# Mutating a minibinder against a bacterial clan AA aspartic protease

Target, a bacterial clan AA aspartic protease (possibly one domain of it): MMTGVVNAALEASLRLSVEDTHGQVHEVEVILDTGFNGFLPLSSTVIGTLGLPWLYRQQGQLADGNLRVLDVFAASILWDGQRRTVEVEALDAQPLIGMALMRGYELRVHVQPGGVVTIAAVP

Starting minibinder, 92 residues: AELYFKNAIVLFRENGKFKAKPYKDGEEISLEDVPDGGIIFDYDGEILHKREFDEELIKFVAKNVDELKEIASKKYSPKEKLEKIKKLIKAQ

Here is the predicted structure of the unmutated complex.
Amino acid sequence: MMTGVVNAALEASLRLSVEDTHGQVHEVEVILDTGFNGFLPLSSTVIGTLGLPWLYRQQGQLADGNLRVLDVFAASILWDGQRRTVEVEALDAQPLIGMALMRGYELRVHVQPGGVVTIAAVP
Amino acid sequence: AELYFKNAIVLFRENGKFKAKPYKDGEEISLEDVPDGGIIFDYDGEILHKREFDEELIKFVAKNVDELKEIASKKYSPKEKLEKIKKLIKAQ
């Protein structure tokens, strides 16, 4: 089970452990986005700072419905006590986590400043 | 907008094994023809992934990214690219 908090802006936030290119763990604050169907969007600046390896380009669909080709990187993260290798979509936005990363998990949010965010595996 | 490729090599997983499928010179392939999770190496040095989550594919690519970029470069013919990809697969 993972826990986070609703911030003053009413965003459901979580601290995610992400490994850099040298295997050192960094805490990245991410916002849960049920409207995004990808994995772990990070800005090019964050990707560059962590030294994440480029993988390939990938066809994706943006909020405007247009198909785009996105640069995709790899990251090792700690997710619910397990090390996972996941895709990182290069998008100029604050760090997010999307529905593909949360697949198989129940998300519960007390939507108020300081409210508890809970992500738990679905049995 | 559809994406089309010539002289493409497609890397994909089937029954837990990595495979490479070449297309002949002048043969056109669209992104829709690629198996889900497949990676396209085209003649112009592009590496394009058809979306599908496959952690083993991600690990393979991340481990071998420098070699895969070199293989994708314009300096190799389609035949050379295919042989280099197959050699990389066998080294796993």
């Amino acid at each position: 089970m993972m826990t986070g908090v609703v911030n003053a802006a009413l965003e459901a936030s979580l601290r995610l452990s992400v490994e850099d290119t040298h295997g050192q763990v960094h805490e990245v604050e991410v916002i849960l986005d049920t409207g995004f169907n990808g994995f772990l969007p990070l800005s090019s600046t964050v990707i560059g700072t962590l030294g994440l390896p480029w993988l390939y380009r990938q066809q994706g669909q943006l909020a405007d419905g247009n198909l785009r080709v996105l640069d995709v990187f790899a990251a090792s993260i700690l997710w619910d006590g397990q090390r996972r290798t996941v895709e990182v979509e290069a998008l100029d936005a604050q760090p997010l986590i999307g529905m593909a990363l949360m697949r198989g998990y129940e998300l519960r949010v007390h939507v108020q400043p300081g409210g508890v965010v809970t992500i738990a595996a679905v049995p | 907008a559809e994406l089309y490729f010539k002289n493409a090599i497609v890397l994909f997983r089937e029954n837990g094994k990595f495979k490479a499928k070449p297309y002949k010179d002048g043969e056109e392939i669209s992104l829709e023809d690629v198996p889900d999770g497949g990676i396209i190496f085209d003649y112009d040095g592009e590496i394009l992934h058809k979306r599908e989550f496959d952690e083993e594919l991600i690990k393979f690519v991340a481990k071998n990214v420098d070699e895969l970029k070199e293989i994708a470069s314009k300096k190799y013919s389609p035949k050379e690219k295919l042989e280099k990809i197959k050699k990389l697969i066998k080294a796993q």

The site centres on target residues W54 to Q59, mostly a strand, along with a strand bearing T85 and E87 and a loop around F39. The binder lays its fourth strand alongside, with I47 and H49 forming backbone hydrogen bonds to target R57, and rests its first helix nearby.

All structures and effects on binding here are computational predictions, and none is measured. Mutations always refer to the binder, and each variant is made from and compared with the current lead, initially the starting design.

## L48F

Problem: Binder L48, in the fourth strand, lies against target R57 and Q58. Does L48F compromise recognition of the target?

Solution: No, predicted recognition improves greatly, and this variant becomes the current lead. F48 keeps those contacts and reaches target Q59 and V69, while binder R51 meets target N37. The broad ring probably covers surface that leucine cannot reach.

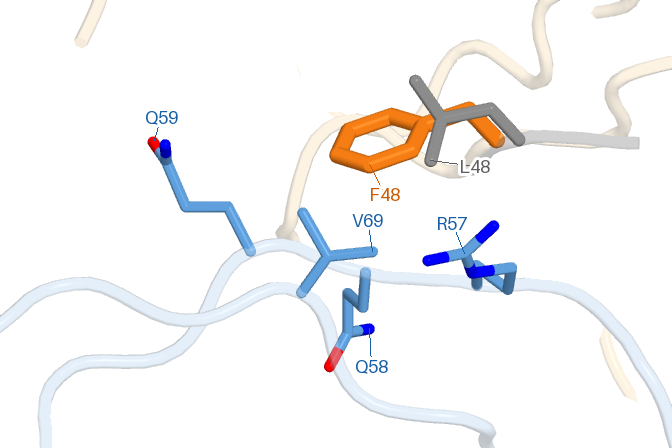
L48F beside target R57, Q58, Q59 and V69, with the old side chain gray, the new one orange and target residues blue. Throughout, dashed lines are the polar contacts of just the one model drawn; some don't hold up in repeat predictions, and the text doesn't count them.

## L3N

Problem: Binder L3, in a loop, rests on target Q59 and V69. Comment on whether L3N favours or disfavours binding.

Solution: It strongly disfavours predicted binding, so L3 stays. Asparagine only grazes those residues, and binder R51 no longer leans on target N37. A polar amide is probably a poor partner for the nonpolar target V69.

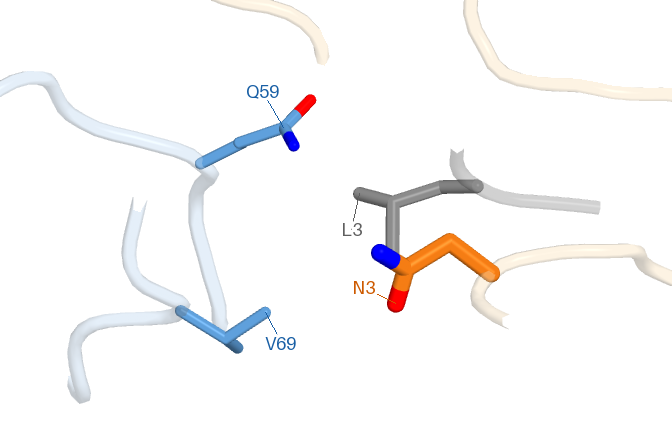
L3N with target Q59 and V69.

## I58Y

Problem: Binder I58, in the first helix, contacts target L55 and E87. Would I58Y hurt how this binder sticks to the target?

Solution: Yes, it is predicted to hurt badly, and I58 is kept. No reliable bound arrangement emerges. One possibility is that tyrosine is too bulky for the space between helix and target.

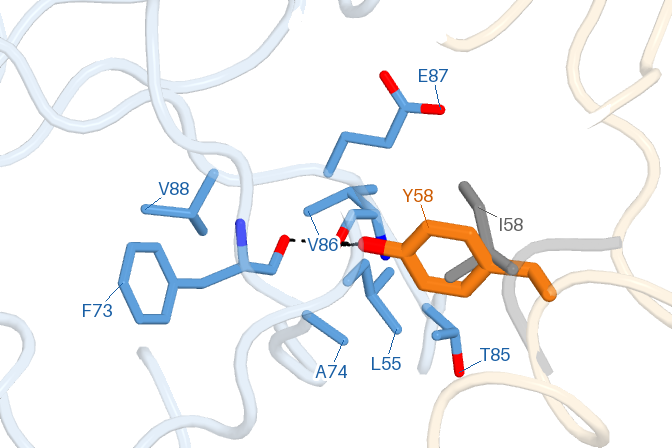
I58Y among target residues including L55, A74, T85 and E87.

## F48D

Problem: Binder F48 covers target R57, Q58, Q59 and V69. Compared with the current lead, does the F48D version have improved binding?

Solution: No, predicted binding declines sharply, and the binder cannot be placed with confidence. Aspartate likely gives up the ring's packing and puts a charge where shedding water is costly. F48 remains.

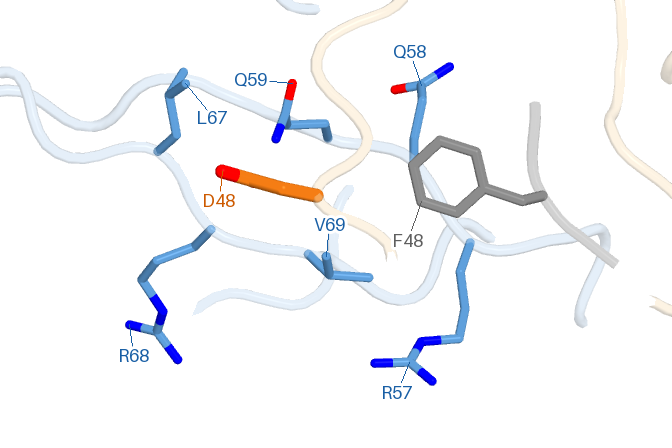
F48D laid onto the current lead's pose, near target R57, Q58, Q59 and V69.

## F53L

Problem: Binder F53, in a loop, sits against target F39. Rate F53L as positive, negative or null for affinity.

Solution: Negative, the prediction says, so F53 stays. Leucine still meets target F39 and adds R103, while binder H49 gains a hydrogen bond to target E87 and binder E55 a salt bridge to target R84. Losing the pairing of aromatic rings may outweigh these gains.

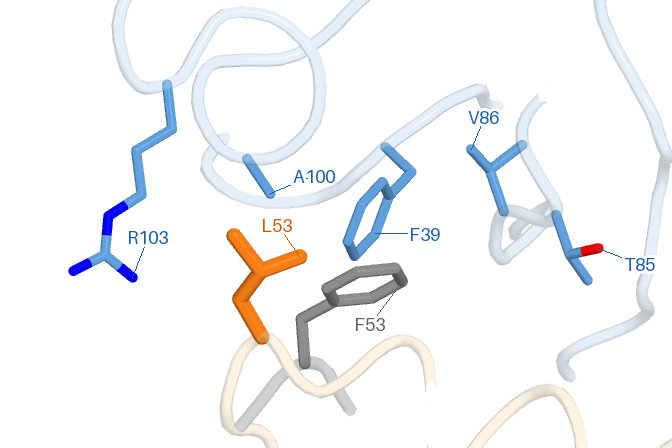
F53L with target F39, T85, V86, A100 and R103.

## V65T

Problem: Binder V65, in the first helix, touches target W54. Does V65T compromise recognition?

Solution: No, predicted recognition is essentially unaffected, and the current lead keeps V65. Threonine hydrogen-bonds to the backbone of target W54. Binder F53 gains target V86 and E87, while binder V61 loses target Y56. With a side chain of similar size, these exchanges plausibly balance.

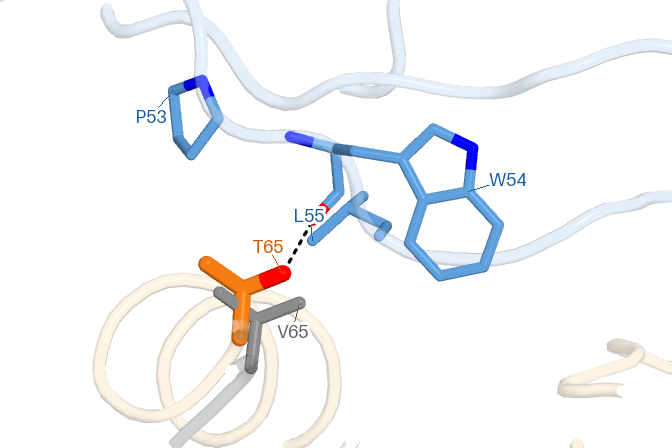
V65T beside target P53, W54 and L55.

## E46Q/E55N

Problem: Binder E46, in the fourth strand, forms a salt bridge with target R57. Binder E55, in the first helix, rests on target T85 and hydrogen-bonds to its backbone. Comment on whether E46Q/E55N favours or disfavours binding.

Solution: It disfavours computed binding, and both glutamates stay. Each neutral amide only brushes the former partner. Lost charge pairing or shorter reach could be responsible, but the two effects cannot be separated.

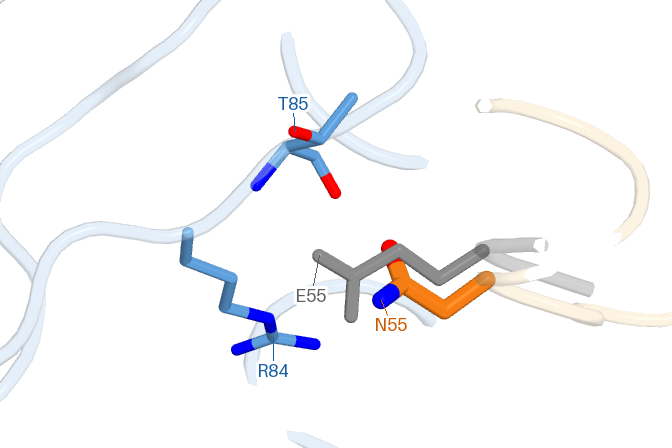
E55N with target R84 and T85.

## I9V/Y43S

Problem: Neither binder I9, in the first strand, nor binder Y43, in a loop, touches the target consistently. Would I9V/Y43S hurt how the binder sticks?

Solution: No, it is actually predicted to help, and both mutations enter the current lead. The smaller residues also lack lasting target contacts, so contacts do not explain the gain. An effect through the binder's own fold is possible, and neither mutation can be credited alone.

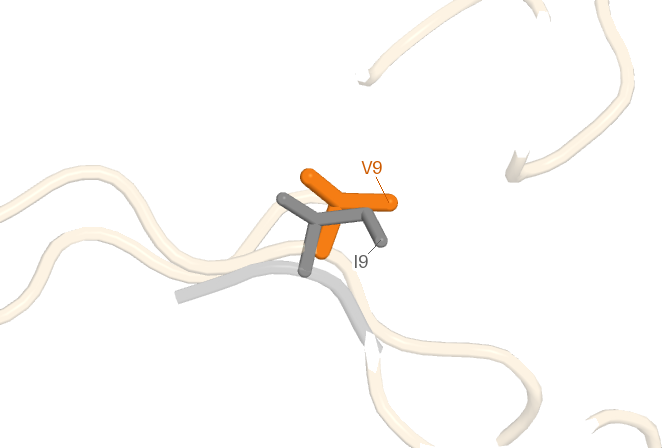
I9V, with no target residue near enough to draw.

## R51D/F53M

Problem: Binder R51, in the fourth strand, lies against target N37 and Q58, hydrogen-bonding to the side chain and backbone of N37. Binder F53 meets target F39. Does R51D/F53M improve binding over the current lead?

Solution: No, predicted binding declines, and the pair is set aside. D51 retains only target Q58, M53 touches target F39 and V86, and binder E55 gains target R84. The missing hydrogen bonds, the missing ring or both may be to blame.

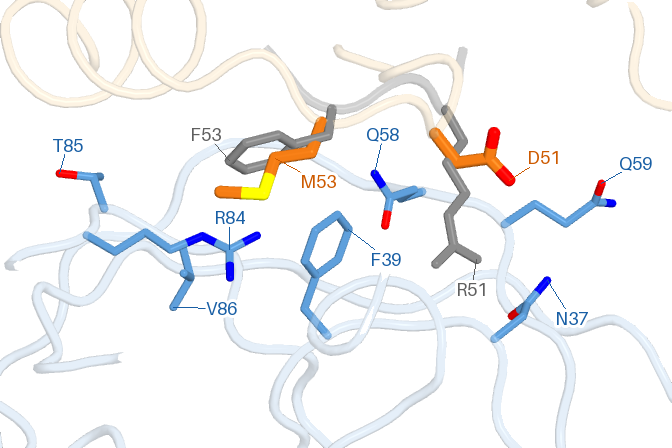
R51D/F53M among target residues including N37, F39, Q58 and V86.

## L31R/E46P

Problem: Binder L31, in a loop, grazes target Q59, and binder E46 pairs with target R57. Rate L31R/E46P as positive, negative or null for affinity.

Solution: Strongly negative in the prediction, so neither is kept. The complex has no dependable geometry. Proline removes the charge and may distort the pairing strand, although the new arginine could also contribute.

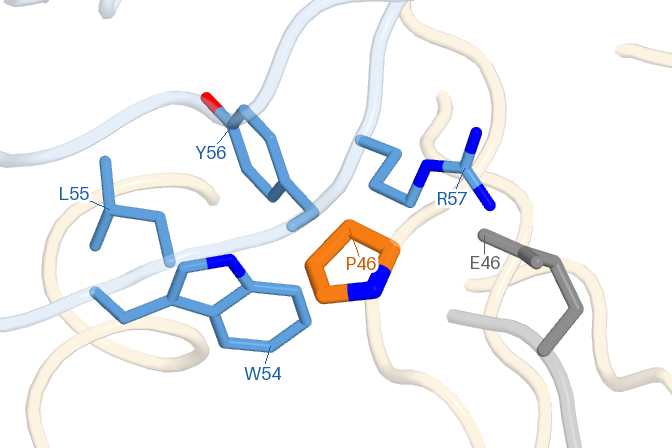
E46P overlaid on the current lead's pose, with target W54, L55, Y56 and R57.

## V65P

Problem: Binder V65 leans from its helix onto target W54. Does V65P compromise recognition?

Solution: No, modelled recognition is about the same, and V65 stays. Proline contacts target P53 instead. Although proline often disrupts helices, this result and V65T suggest that the position accepts various small side chains.

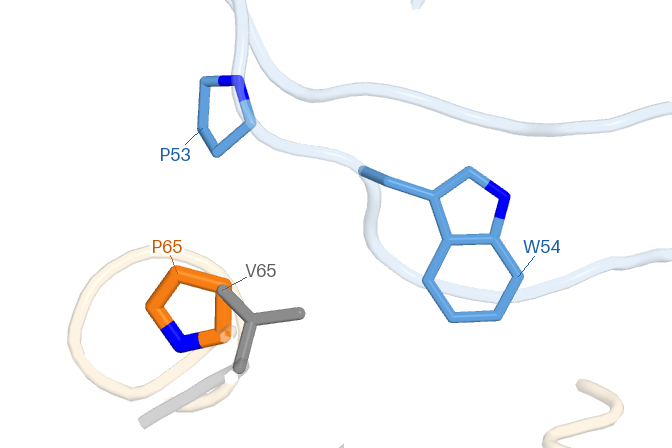
V65P with target P53 and W54.

## I47W/R51Y

Problem: Binder I47 contacts target W54 and Y56 and pairs with the backbone of target R57. Binder R51 hydrogen-bonds to target N37 and touches Q58. Comment on whether I47W/R51Y favours or disfavours binding.

Solution: It heavily disfavours predicted binding and is dropped. The binder's placement becomes uncertain. Tryptophan may crowd the paired strands, and tyrosine may fail to replace arginine's hydrogen bonds; either could suffice.

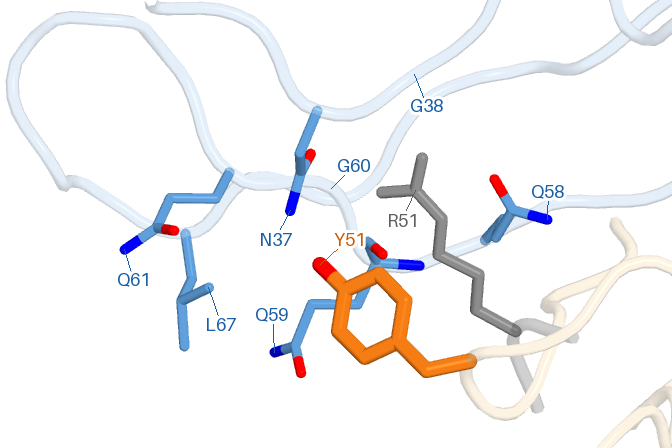
R51Y superimposed on the current lead's pose, near target N37, G38, Q58 and Q59.

## V9I/F48L

Problem: Binder V9 has no lasting target contact, while binder F48 spans target R57, Q58, Q59 and V69. Would V9I/F48L hurt how the binder sticks?

Solution: Yes, it is predicted to hurt, so V9 and F48 remain. Leucine loses target Q59 and V69, although binder L31 settles onto target Q59. Binder I9 stays off the interface. Given the earlier L48F result, removing the ring is the likelier cause.

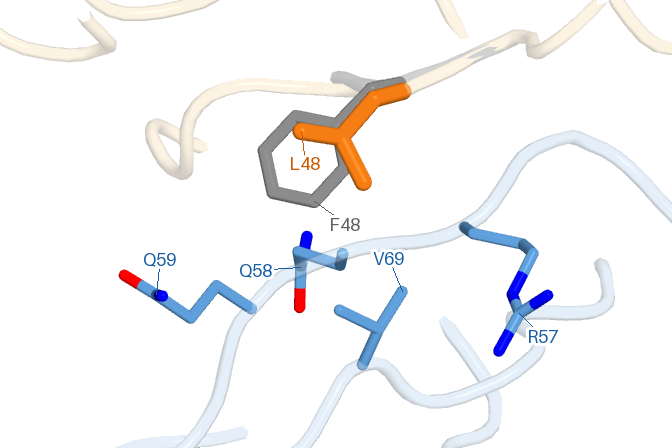
F48L with target R57, Q58, Q59 and V69.

## L31Y

Problem: Binder L31 makes only glancing contact with target Q59. Compared with the current lead, does the L31Y version bind better?

Solution: No, computed binding declines, and L31 is retained. Tyrosine likewise just skims target Q59, and binder H49 gains contact with target Q58. These contacts leave the decline unexplained.

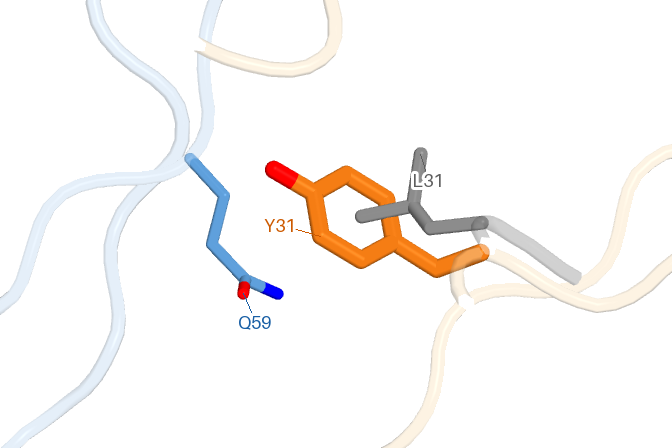
L31Y beside target Q59.

## F48D/V61N

Problem: Binder F48 covers target R57 to Q59 and V69. Binder V61, in the first helix, rests on target L55 and Y56. Rate F48D/V61N as positive, negative or null for affinity.

Solution: Very negative, by prediction, and the current lead stands. No trustworthy complex is obtained, plausibly because polar groups replace nonpolar packing. F48D alone is already very damaging, so this says little about V61N.

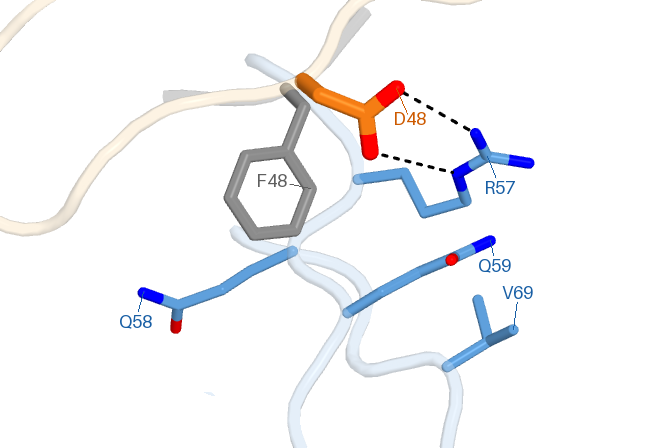
F48D with target R57, Q58, Q59 and V69.

## E52G

Problem: Binder E52, in the loop after the fourth strand, has no consistent target partner. Does E52G compromise recognition?

Solution: No, predicted recognition improves, and G52 joins the current lead. Glycine hardly meets target F39 and E87, but binder F53 gains packing with target N37 and A100 and a backbone hydrogen bond to target R103. Binder R51 loses its bond to the target N37 backbone, and binder E55 leaves target T85. Glycine's flexibility probably lets the loop seat its neighbouring ring better.

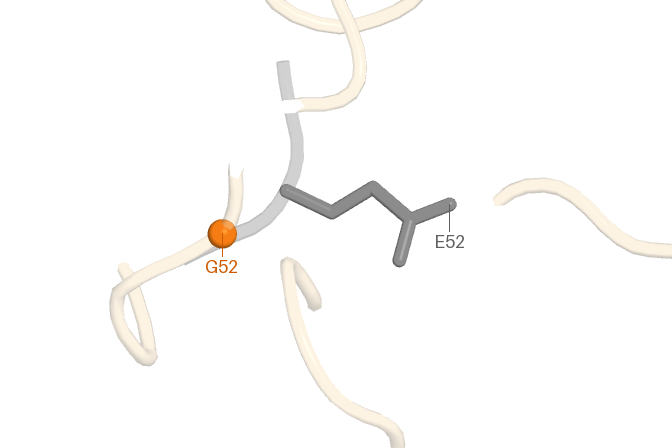
E52G, with no target residue close enough to show.

## I39M

Problem: Binder I39, in the third strand, touches target Y56. Would I39M hurt how the binder sticks?

Solution: Yes, it is expected to hurt, so I39 stays. Methionine also touches target Y56, so the contacts offer no explanation. The stiffer, branched isoleucine may suit a strand better.

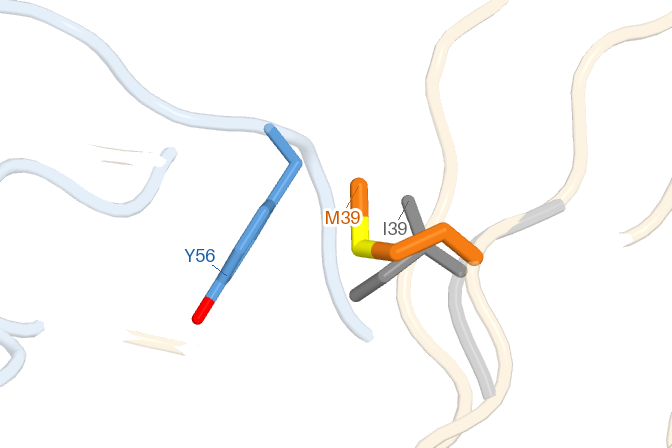
I39M beside target Y56.

## H49R

Problem: Binder H49 lies on target Y56, hydrogen-bonds to target Y56, Q58 and E87, and pairs with the target R57 backbone. Does H49R improve binding over the current lead?

Solution: No, predicted binding is on a par, and H49 is kept. Arginine preserves the links to target Y56 and R57, loses Q58 and forms a salt bridge with E87. The binder's helix gains contacts with target T85 and V86, while binder R51, F53 and V65 lose target Q58, F39 and L55, respectively. Gains and losses appear to cancel.

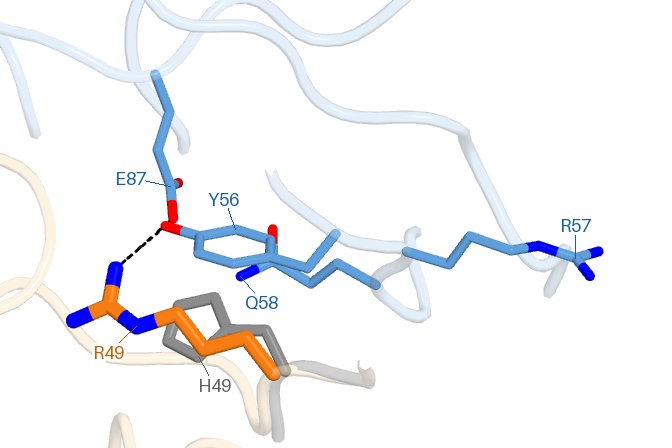
H49R with target Y56, R57, Q58 and E87.

## What this target wants from a binder

The best design carries I9V/Y43S/L48F/E52G. It is predicted to bind far better than the start, with a confidently modelled interface.

Final sequence: AELYFKNAVVLFRENGKFKAKPYKDGEEISLEDVPDGGIIFDSDGEIFHKRGFDEELIKFVAKNVDELKEIASKKYSPKEKLEKIKKLIKAQ

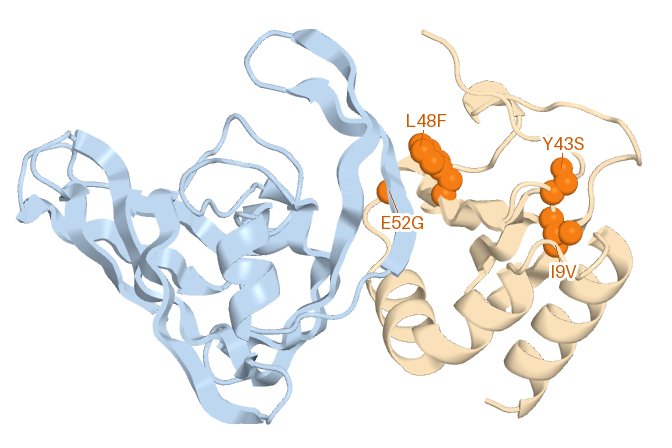
The final complex, with the target pale blue, the binder pale orange and side chains that differ from the start as orange spheres.

The predictions favour a binder strand that pairs with target R57 through positions 47 and 49. Between them, phenylalanine at 48 reaches target Q59 and V69, a patch that also prefers nonpolar leucine at binder position 3. Position 49 accepts histidine or arginine, both able to bond with target Y56 and E87. Binder E46, I47, R51 and E55 seem worth keeping, although the evidence comes only from paired mutations.

Near target F39, the predictions favour an aromatic ring at binder position 53, preceded by a flexible glycine. They also favour isoleucine at binder positions 39 and 58, leucine at 31 and the V9/S43 pair, while position 65 tolerates small substitutes.

The predictions argue against aspartate at 48, asparagine at 3 and a bulky ring at 58. Less certainly, they also argue against proline at 46 and large aromatics at 47 and 51, along the strand that carries much of the interface.